The surface this nanobody covers on its target, a YopX family protein from an unclassified Psychrobacillus, is made of strands, short helical stretches and their connecting loops. It mixes exposed leucines and tyrosines with charged side chains. All structures here are predictions, and every verdict on binding is computed from them, not measured.

Target: MKYKFRAWDTALNLWIAWEEMIRGDLSYYFSNDRYVMSGFTGIKDCRGVDIYEHDLIFHYHSNIDLRLSGIVEFKVDWSGFYFAGNRRLNTNTRYEVLGDQFLNPELIQKEKIT

Starting nanobody: QVQLQESGGGLVQAGGSLRLSCAASGSTDAPLNQGWYRQAPGKLRELVAAITSLGTTNYADSVKGRFTISRDNAKNTVYLQMNSLKAEDTAVYYCNAEVLRSSGADEYWGQGTQVTVSS

Predicted starting complex, target first:
């Protein structure tokens, strides 16, 4: 697993990539409230897109025609990444990244995520 | 020390186009985030468009689809292509550069260029 992050820049309203941050002073990003740090989960979606904290993802459960969607969060008490409440991310499930809570706040309403 | 020089402003009819340029000179050891801000009389300066050192962009909602920020690394110049201009786009446009913190001042501004959109 690679440990990497991306940072949501609340002044510029865009993501700063890990590759940009590591060319500068990482302590600046972690210590500054301007940035919301999002950790890589170690898991890719069905198209090879890296899944991060604060991503909006879904899984389609085809045998019962059920769409499960939610924001990826790290749960300290359970030592892992979760979405849609109590669903732990794993390598055996097909996910799809829809966007993230910062760039795509409208999708939170459309997916009825609370 | 980084110096920023804007150019390309002026008077244009509504629906027209302008291209702003921001040439950067001087030295930096760190990646630059660059952008365009604007300030209309009696209003606060607002972000119009930003571009990161790796080319990630963002735009204010009011300009999405009409404005495009780009960078020419060979010329060390950032551009703002402004299409379908509206009277509401009338403002002084400022170029900005941010250098990642290392030892001193992190932010640089140009002197501004006036854009006036007539109806």
């Amino acid at each position: 697993m690679k440990y990497k992050f991306r940072a949501w820049d609340t002044a510029l309203n865009l993501w700063i990539a890990w590759e940009e941050m590591i060319r500068g002073d990482l302590s600046y990003y972690f210590s500054n409230d301007r940035y919301v740090m999002s950790g890589f989960t170690g898991i890719k979606d069905c198209r090879g897109v890296d899944i991060y904290e604060h991503d909006l993802i879904f899984h389609y459960h085809s045998n019962i025609d059920l769409r499960l969607s939610g924001i990826v969060e790290f749960k300290v008490d359970w030592s892992g990444f979760y979405f849609a409440g109590n669903r732990r991310l794993n390598t055996n499930t097909r996910y799809e990244v829809l966007g993230d809570q910062f760039l795509n706040p409208e999708l939170i309403q459309k997916e009825k995520i609370t | 020390q980084v110096q920023l020089q804007e150019s390309g402003g002026g008077l244009v009819q509504a629906g027209g186009s302008l291209r702003l340029s921001c040439a950067a000179s001087g030295s930096t050891d760190a990646p630059l985030n660059q952008g365009w801000y604007r300030q209309a009389p009696g209003k606060l300066r607002e972000l119009v468009a930003a571009i990161t050192s790796l080319g990630t962009t963002n735009y204010a909602d009011s300009v999405k689809g009409r404005f495009t920020i780009s960078r020419d690394n060979a010329k060390n110049t950032v551009y703002l292509q402004m299409n379908s201009l509206k009277a509401e786009d009338t403002a002084v446009y400022y170029c900005n550069a941010e250098v990642l913190r290392s030892s001193g001042a992190d932010e640089y501004w140009g002197q501004g260029t006036q854009v006036t959109v007539s109806s």

Numbering runs sequentially along each chain, without an antibody scheme. At the start, the binder's CDR2 lies along target residues Leu12 to Leu14 and reaches Glu20, while CDR3 meets Tyr29 and Arg34. Each mutant is compared with the template, the best design so far.

T56R+L100F comes out behind in the prediction. Binder Thr56 in CDR2 only grazes target Leu14, Trp15 and Glu20, while Leu100 in CDR3 rests against target Tyr29. Both replacements are bulkier, but the mutant has no reliable placement on the target, and either edit could be responsible.

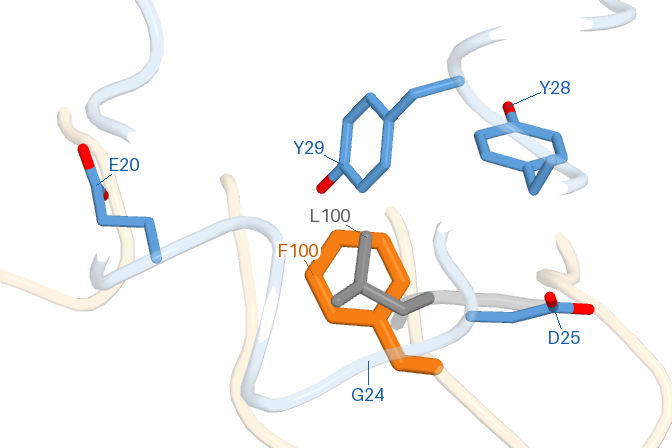
L100F near target Tyr28 and Tyr29, with the old side chain gray, the new one orange and target residues blue. Each close-up shows one of several predicted models, with close polar atoms joined by dashes; the text counts only contacts that most of the models share.

T56S also falls behind, with no trustworthy model of the complex. Serine keeps the hydroxyl of binder Thr56 and drops its methyl group. The threonine's faint contacts do not explain the loss.

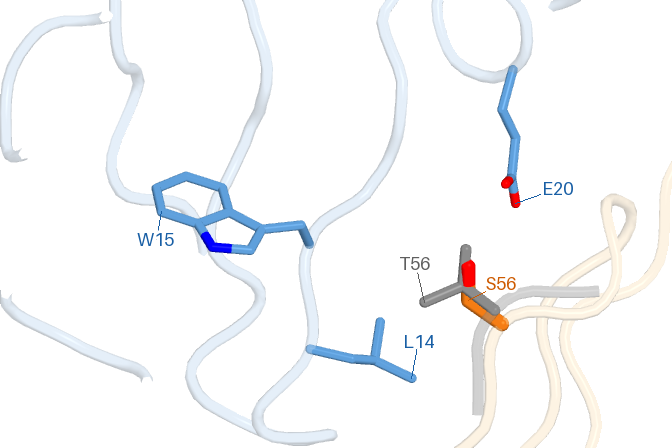
T56S beside target Leu14, Trp15 and Glu20.

With A50E+R101Q, the prediction puts the template ahead. Binder Ala50 sits against target Leu12, and Arg101 brushes target Asp25. The mutant's position is unresolved. A carboxylate pressed against leucine is plausibly costly, though the charge lost at 101 may also count.

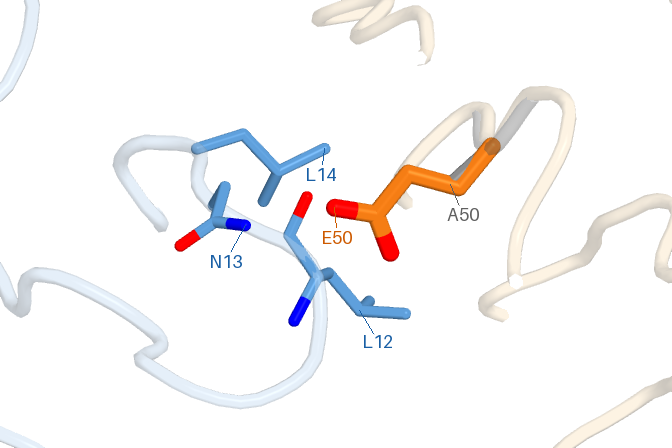
A50E overlaid on the template's pose, with target Leu12, Asn13 and Leu14.

A50M+N58T trails the template. Binder Asn58 hydrogen-bonds to the backbone of target Leu12 and Asn13 and lies against Asn13 and Leu14. Threonine may be too short for those bonds, and methionine may crowd Leu12, but no dependable complex emerges to separate the two ideas.

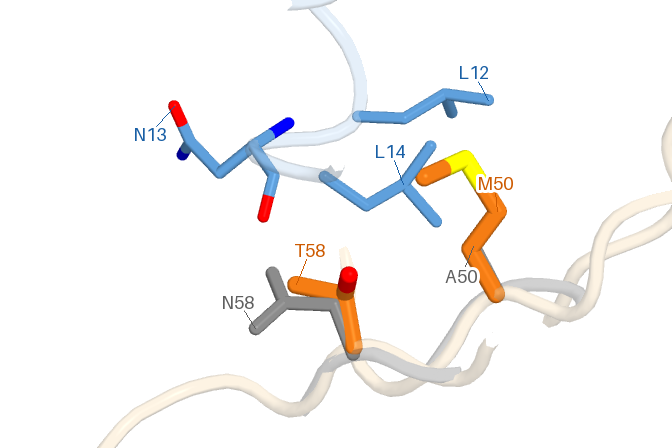
N58T and A50M overlaid on the template's pose, with target Leu12, Asn13 and Leu14.

L100Y lands behind in the prediction. A rigid, hydroxyl-bearing ring replaces the binder leucine that meets target Tyr29, and the binding mode becomes uncertain. The spot may suit an aliphatic side chain better, which would also fit the mutant carrying phenylalanine.

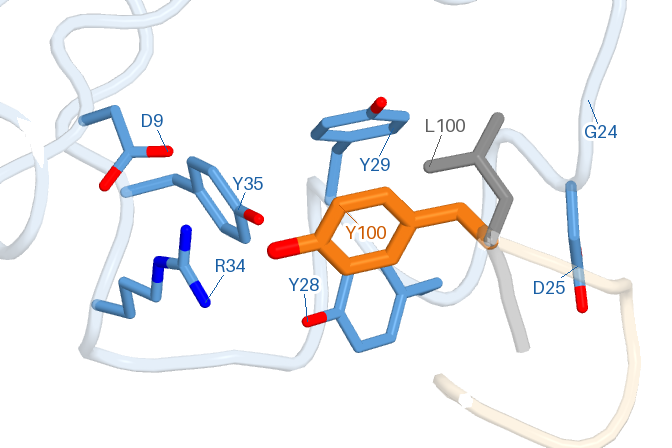
L100Y overlaid on the template's pose, near target Tyr28, Tyr29 and Tyr35.

S53T+T57Q+N58A+E98Q comes out behind. In the template, binder Ser53 hydrogen-bonds to target Glu20 and Arg23, Thr57 skims Leu14, and Glu98 forms a salt bridge with Arg34 while sitting near the like-charged Asp9. The edits remove the Asn58 amide and the Glu98 charge together, so the failure to settle on a pose has no single clear source.

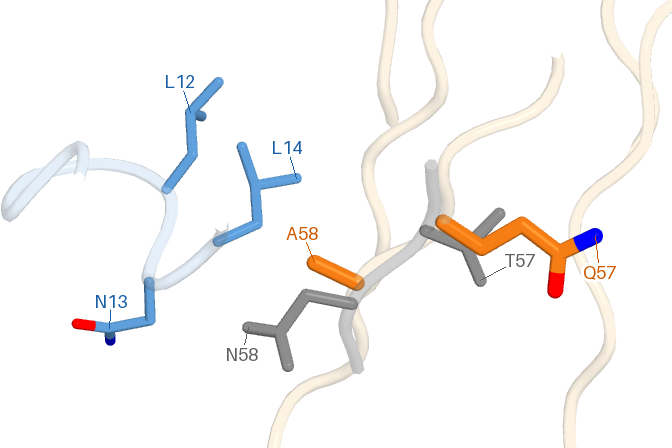
N58A and T57Q overlaid on the template's pose, with target Leu12, Asn13 and Leu14.

The prediction places S53D+L54V+L100H+R101K behind as well. Binder Leu54 lies against target Glu19 and Glu20, and its backbone bonds to Glu20. Aspartate at 53 would bring a negative charge to that same glutamate. Repulsion is a reasonable guess, but the mutant cannot be placed reliably and its other edits may contribute.

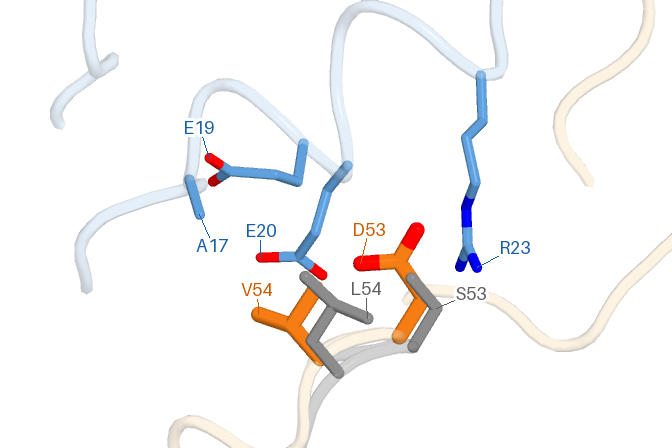
L54V and S53D overlaid on the template's pose, with target Glu19, Glu20 and Arg23.

N33S+T57S comes out ahead in the prediction and becomes the template. Binder Asn33 in CDR1 presses on target Leu12, whereas Ser33 barely reaches it. Position 57 stays in faint contact with Leu14. Elsewhere, binder Leu100 gains packing with target Tyr28, and Leu54 loses it with Glu19. Taking a polar amide away from a leucine may help the fit, though neither edit is tested alone.

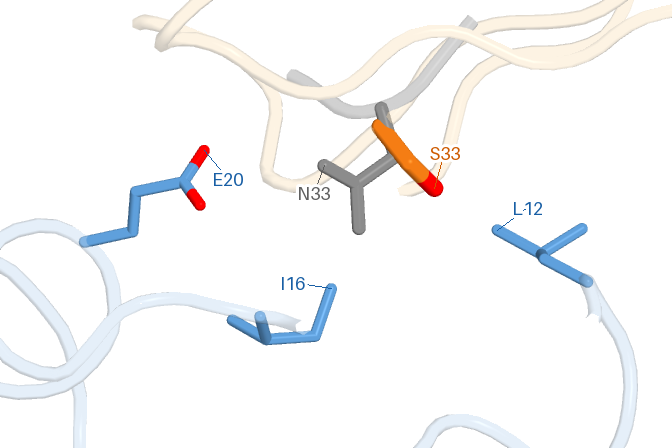
N33S with target Leu12, Ile16 and Glu20.

T52S drops far behind the new template. Binder Thr52 both packs against target Leu14 and hydrogen-bonds to Glu20, and the serine mutant has no convincing pose. Since the hydroxyl is retained, the methyl group probably matters, either for covering Leu14 or for holding the hydroxyl in place.

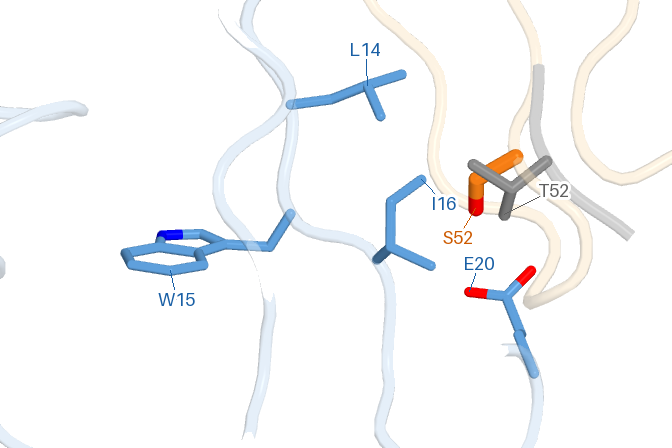
T52S overlaid on the template's pose, with target Leu14, Ile16 and Glu20.

G104F comes out about level, so the template stays. Binder position 104 in CDR3 only skirts target Tyr28, as glycine or as phenylalanine, so the ring adds little contact. Binder Glu98 is no longer close to target Asp9, with no evident net benefit.

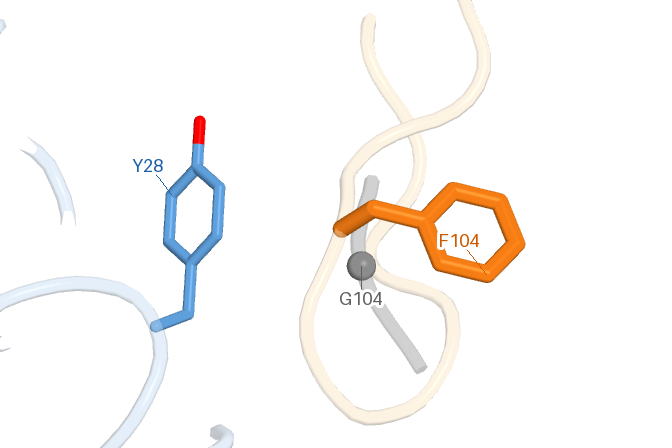
G104F beside target Tyr28.

N58L+E98Q ends up well behind in the prediction. Leucine resembles binder Asn58 in size, but its side chain cannot hydrogen-bond to the target backbone. Glutamine at 98 gives up the salt bridge to target Arg34 along with any repulsion from Asp9. No reliable complex forms, and the cost could lie with either edit or both.

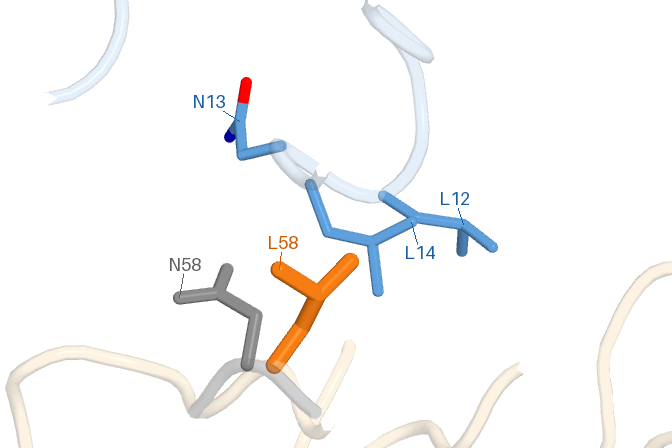
N58L overlaid on the template's pose, with target Leu12, Asn13 and Leu14.

L54Q leaves the mutant far behind, with its placement in doubt. Glutamine could in principle keep the backbone bond that binder Leu54 makes to target Glu20. The loss therefore suggests that the leucine side chain matters, perhaps by covering the nonpolar stem of that glutamate.

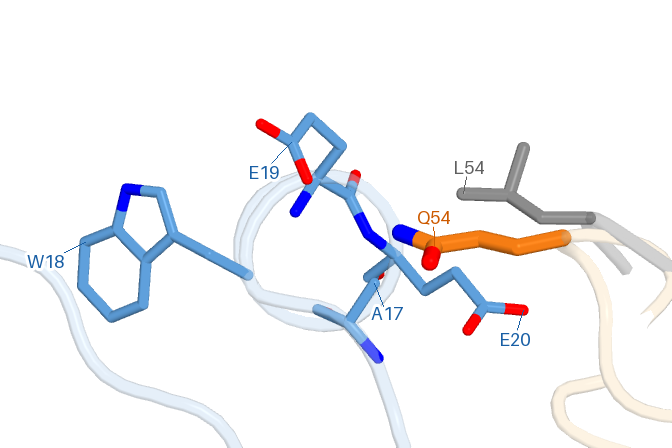
L54Q overlaid on the template's pose, with target Glu19 and Glu20.

S53A roughly ties with the template and is not kept. Binder Ala53 loses the serine's side-chain bond to target Glu20 but retains the backbone one. Binder Leu54 regains target Glu19, while Asn58 stops packing against Asn13. The hydroxyl at 53 appears dispensable.

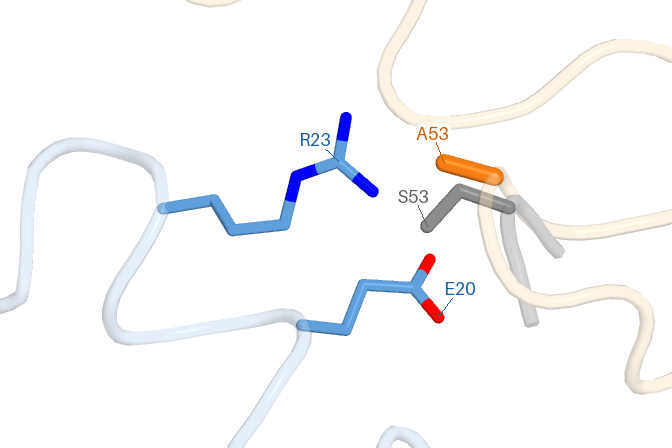
S53A with target Glu20 and Arg23.

A50M, now on its own, comes out behind by a wide margin. The small methyl of binder Ala50 fits against target Leu12, whereas the methionine mutant finds no dependable pose. Methionine is nonpolar too, so lack of room is the likely cause, consistent with both earlier mutants that enlarge this position.

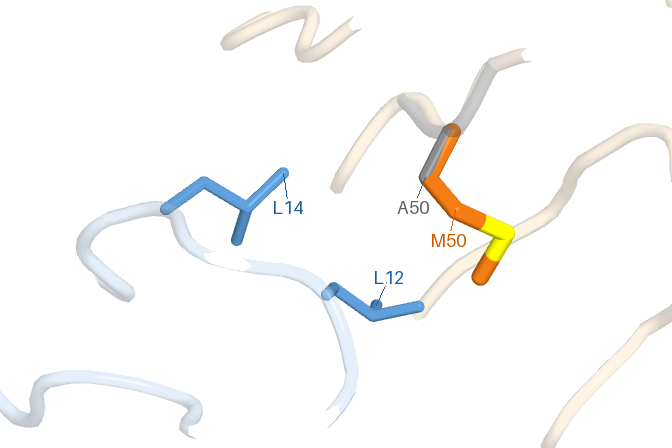
A50M overlaid on the template's pose, with target Leu12 and Leu14.

L32K moves ahead in the prediction and takes over as the template. Binder Leu32 in CDR1 packs only against target Tyr29. Lys32 keeps that contact, adds packing with Tyr28 and Tyr35, hydrogen-bonds to Tyr35 and forms a salt bridge with Asp9. Lysine seems well matched here, with a carbon chain for the rings and a charged tip for the acid. These gains apparently outweigh its closeness to the positive target Arg34 and the loss of binder Leu100's contact with Gly24.

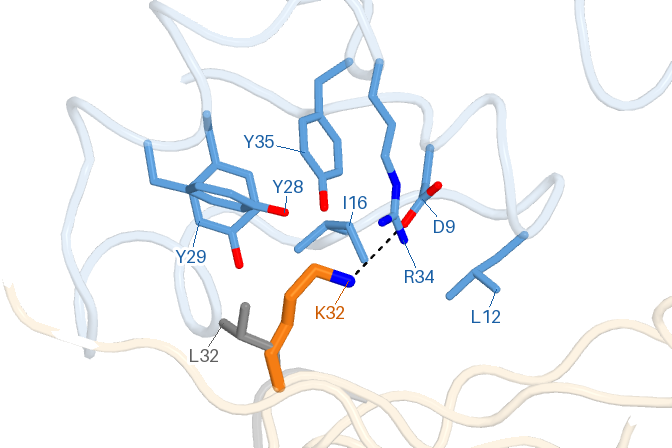
L32K among target Asp9, Tyr28, Tyr29, Arg34 and Tyr35.

P31L+S57T+S102G+G104S comes out ahead and is carried forward. Binder position 31 has no steady target contact before or after, and the restored Thr57 still only grazes target Leu14. In CDR3, Gly102 brushes Tyr28 as well as Asp25, and Ser104 stays at the edge of Tyr28. Binder Lys32 loses its packing with Tyr29. These contacts do not account for the gain, which cannot be assigned to any one edit.

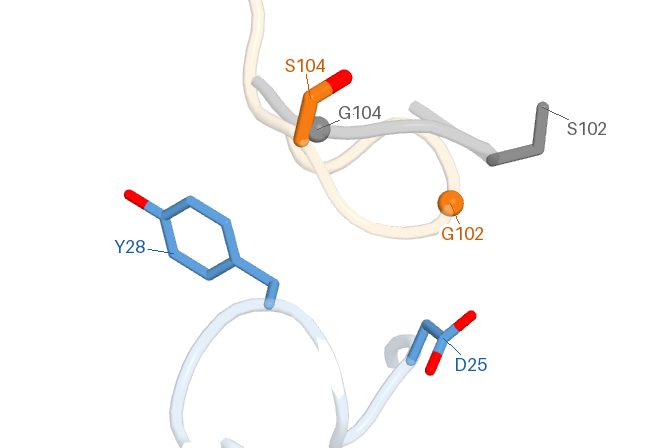
S102G and G104S near target Asp25 and Tyr28.

This last template is the best design overall, carrying P31L+L32K+N33S+S102G+G104S relative to the start. It comes out far ahead of the starting nanobody in the prediction, although its modelled interface is only moderately confident.

Final nanobody: QVQLQESGGGLVQAGGSLRLSCAASGSTDALKSQGWYRQAPGKLRELVAAITSLGTTNYADSVKGRFTISRDNAKNTVYLQMNSLKAEDTAVYYCNAEVLRGSSADEYWGQGTQVTVSS

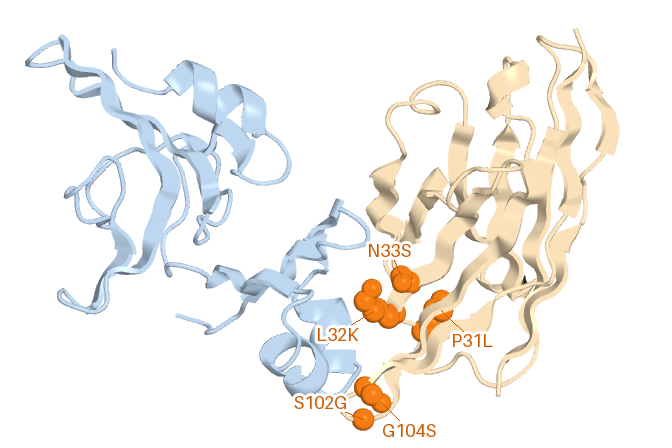
The whole final complex, with the target pale blue, the binder pale orange and side chains that differ from the start as orange spheres.

Against this target, the predictions favor a closely fitted CDR2. Binder position 50 needs a small side chain, alanine here, to meet target Leu12 alongside framework Leu47. Threonine suits 52, bridging target Leu14 and Glu20, and leucine suits 54, against Glu19 and Glu20. Position 53 bonds to Glu20 through its backbone and accepts serine or alanine. Asn58 at the target backbone and Glu98 at target Arg34 look worth keeping, though neither is changed in isolation.

On the tyrosine-rich side, the predictions favor lysine at binder position 32, reaching target Asp9 and Tyr35, and leucine at 100, which joins binder Ala105 against target Tyr28. They count against bulk at 50, serine at 52 or 56, glutamine at 54 and tyrosine at 100, and a large ring at 104 brings no predicted gain.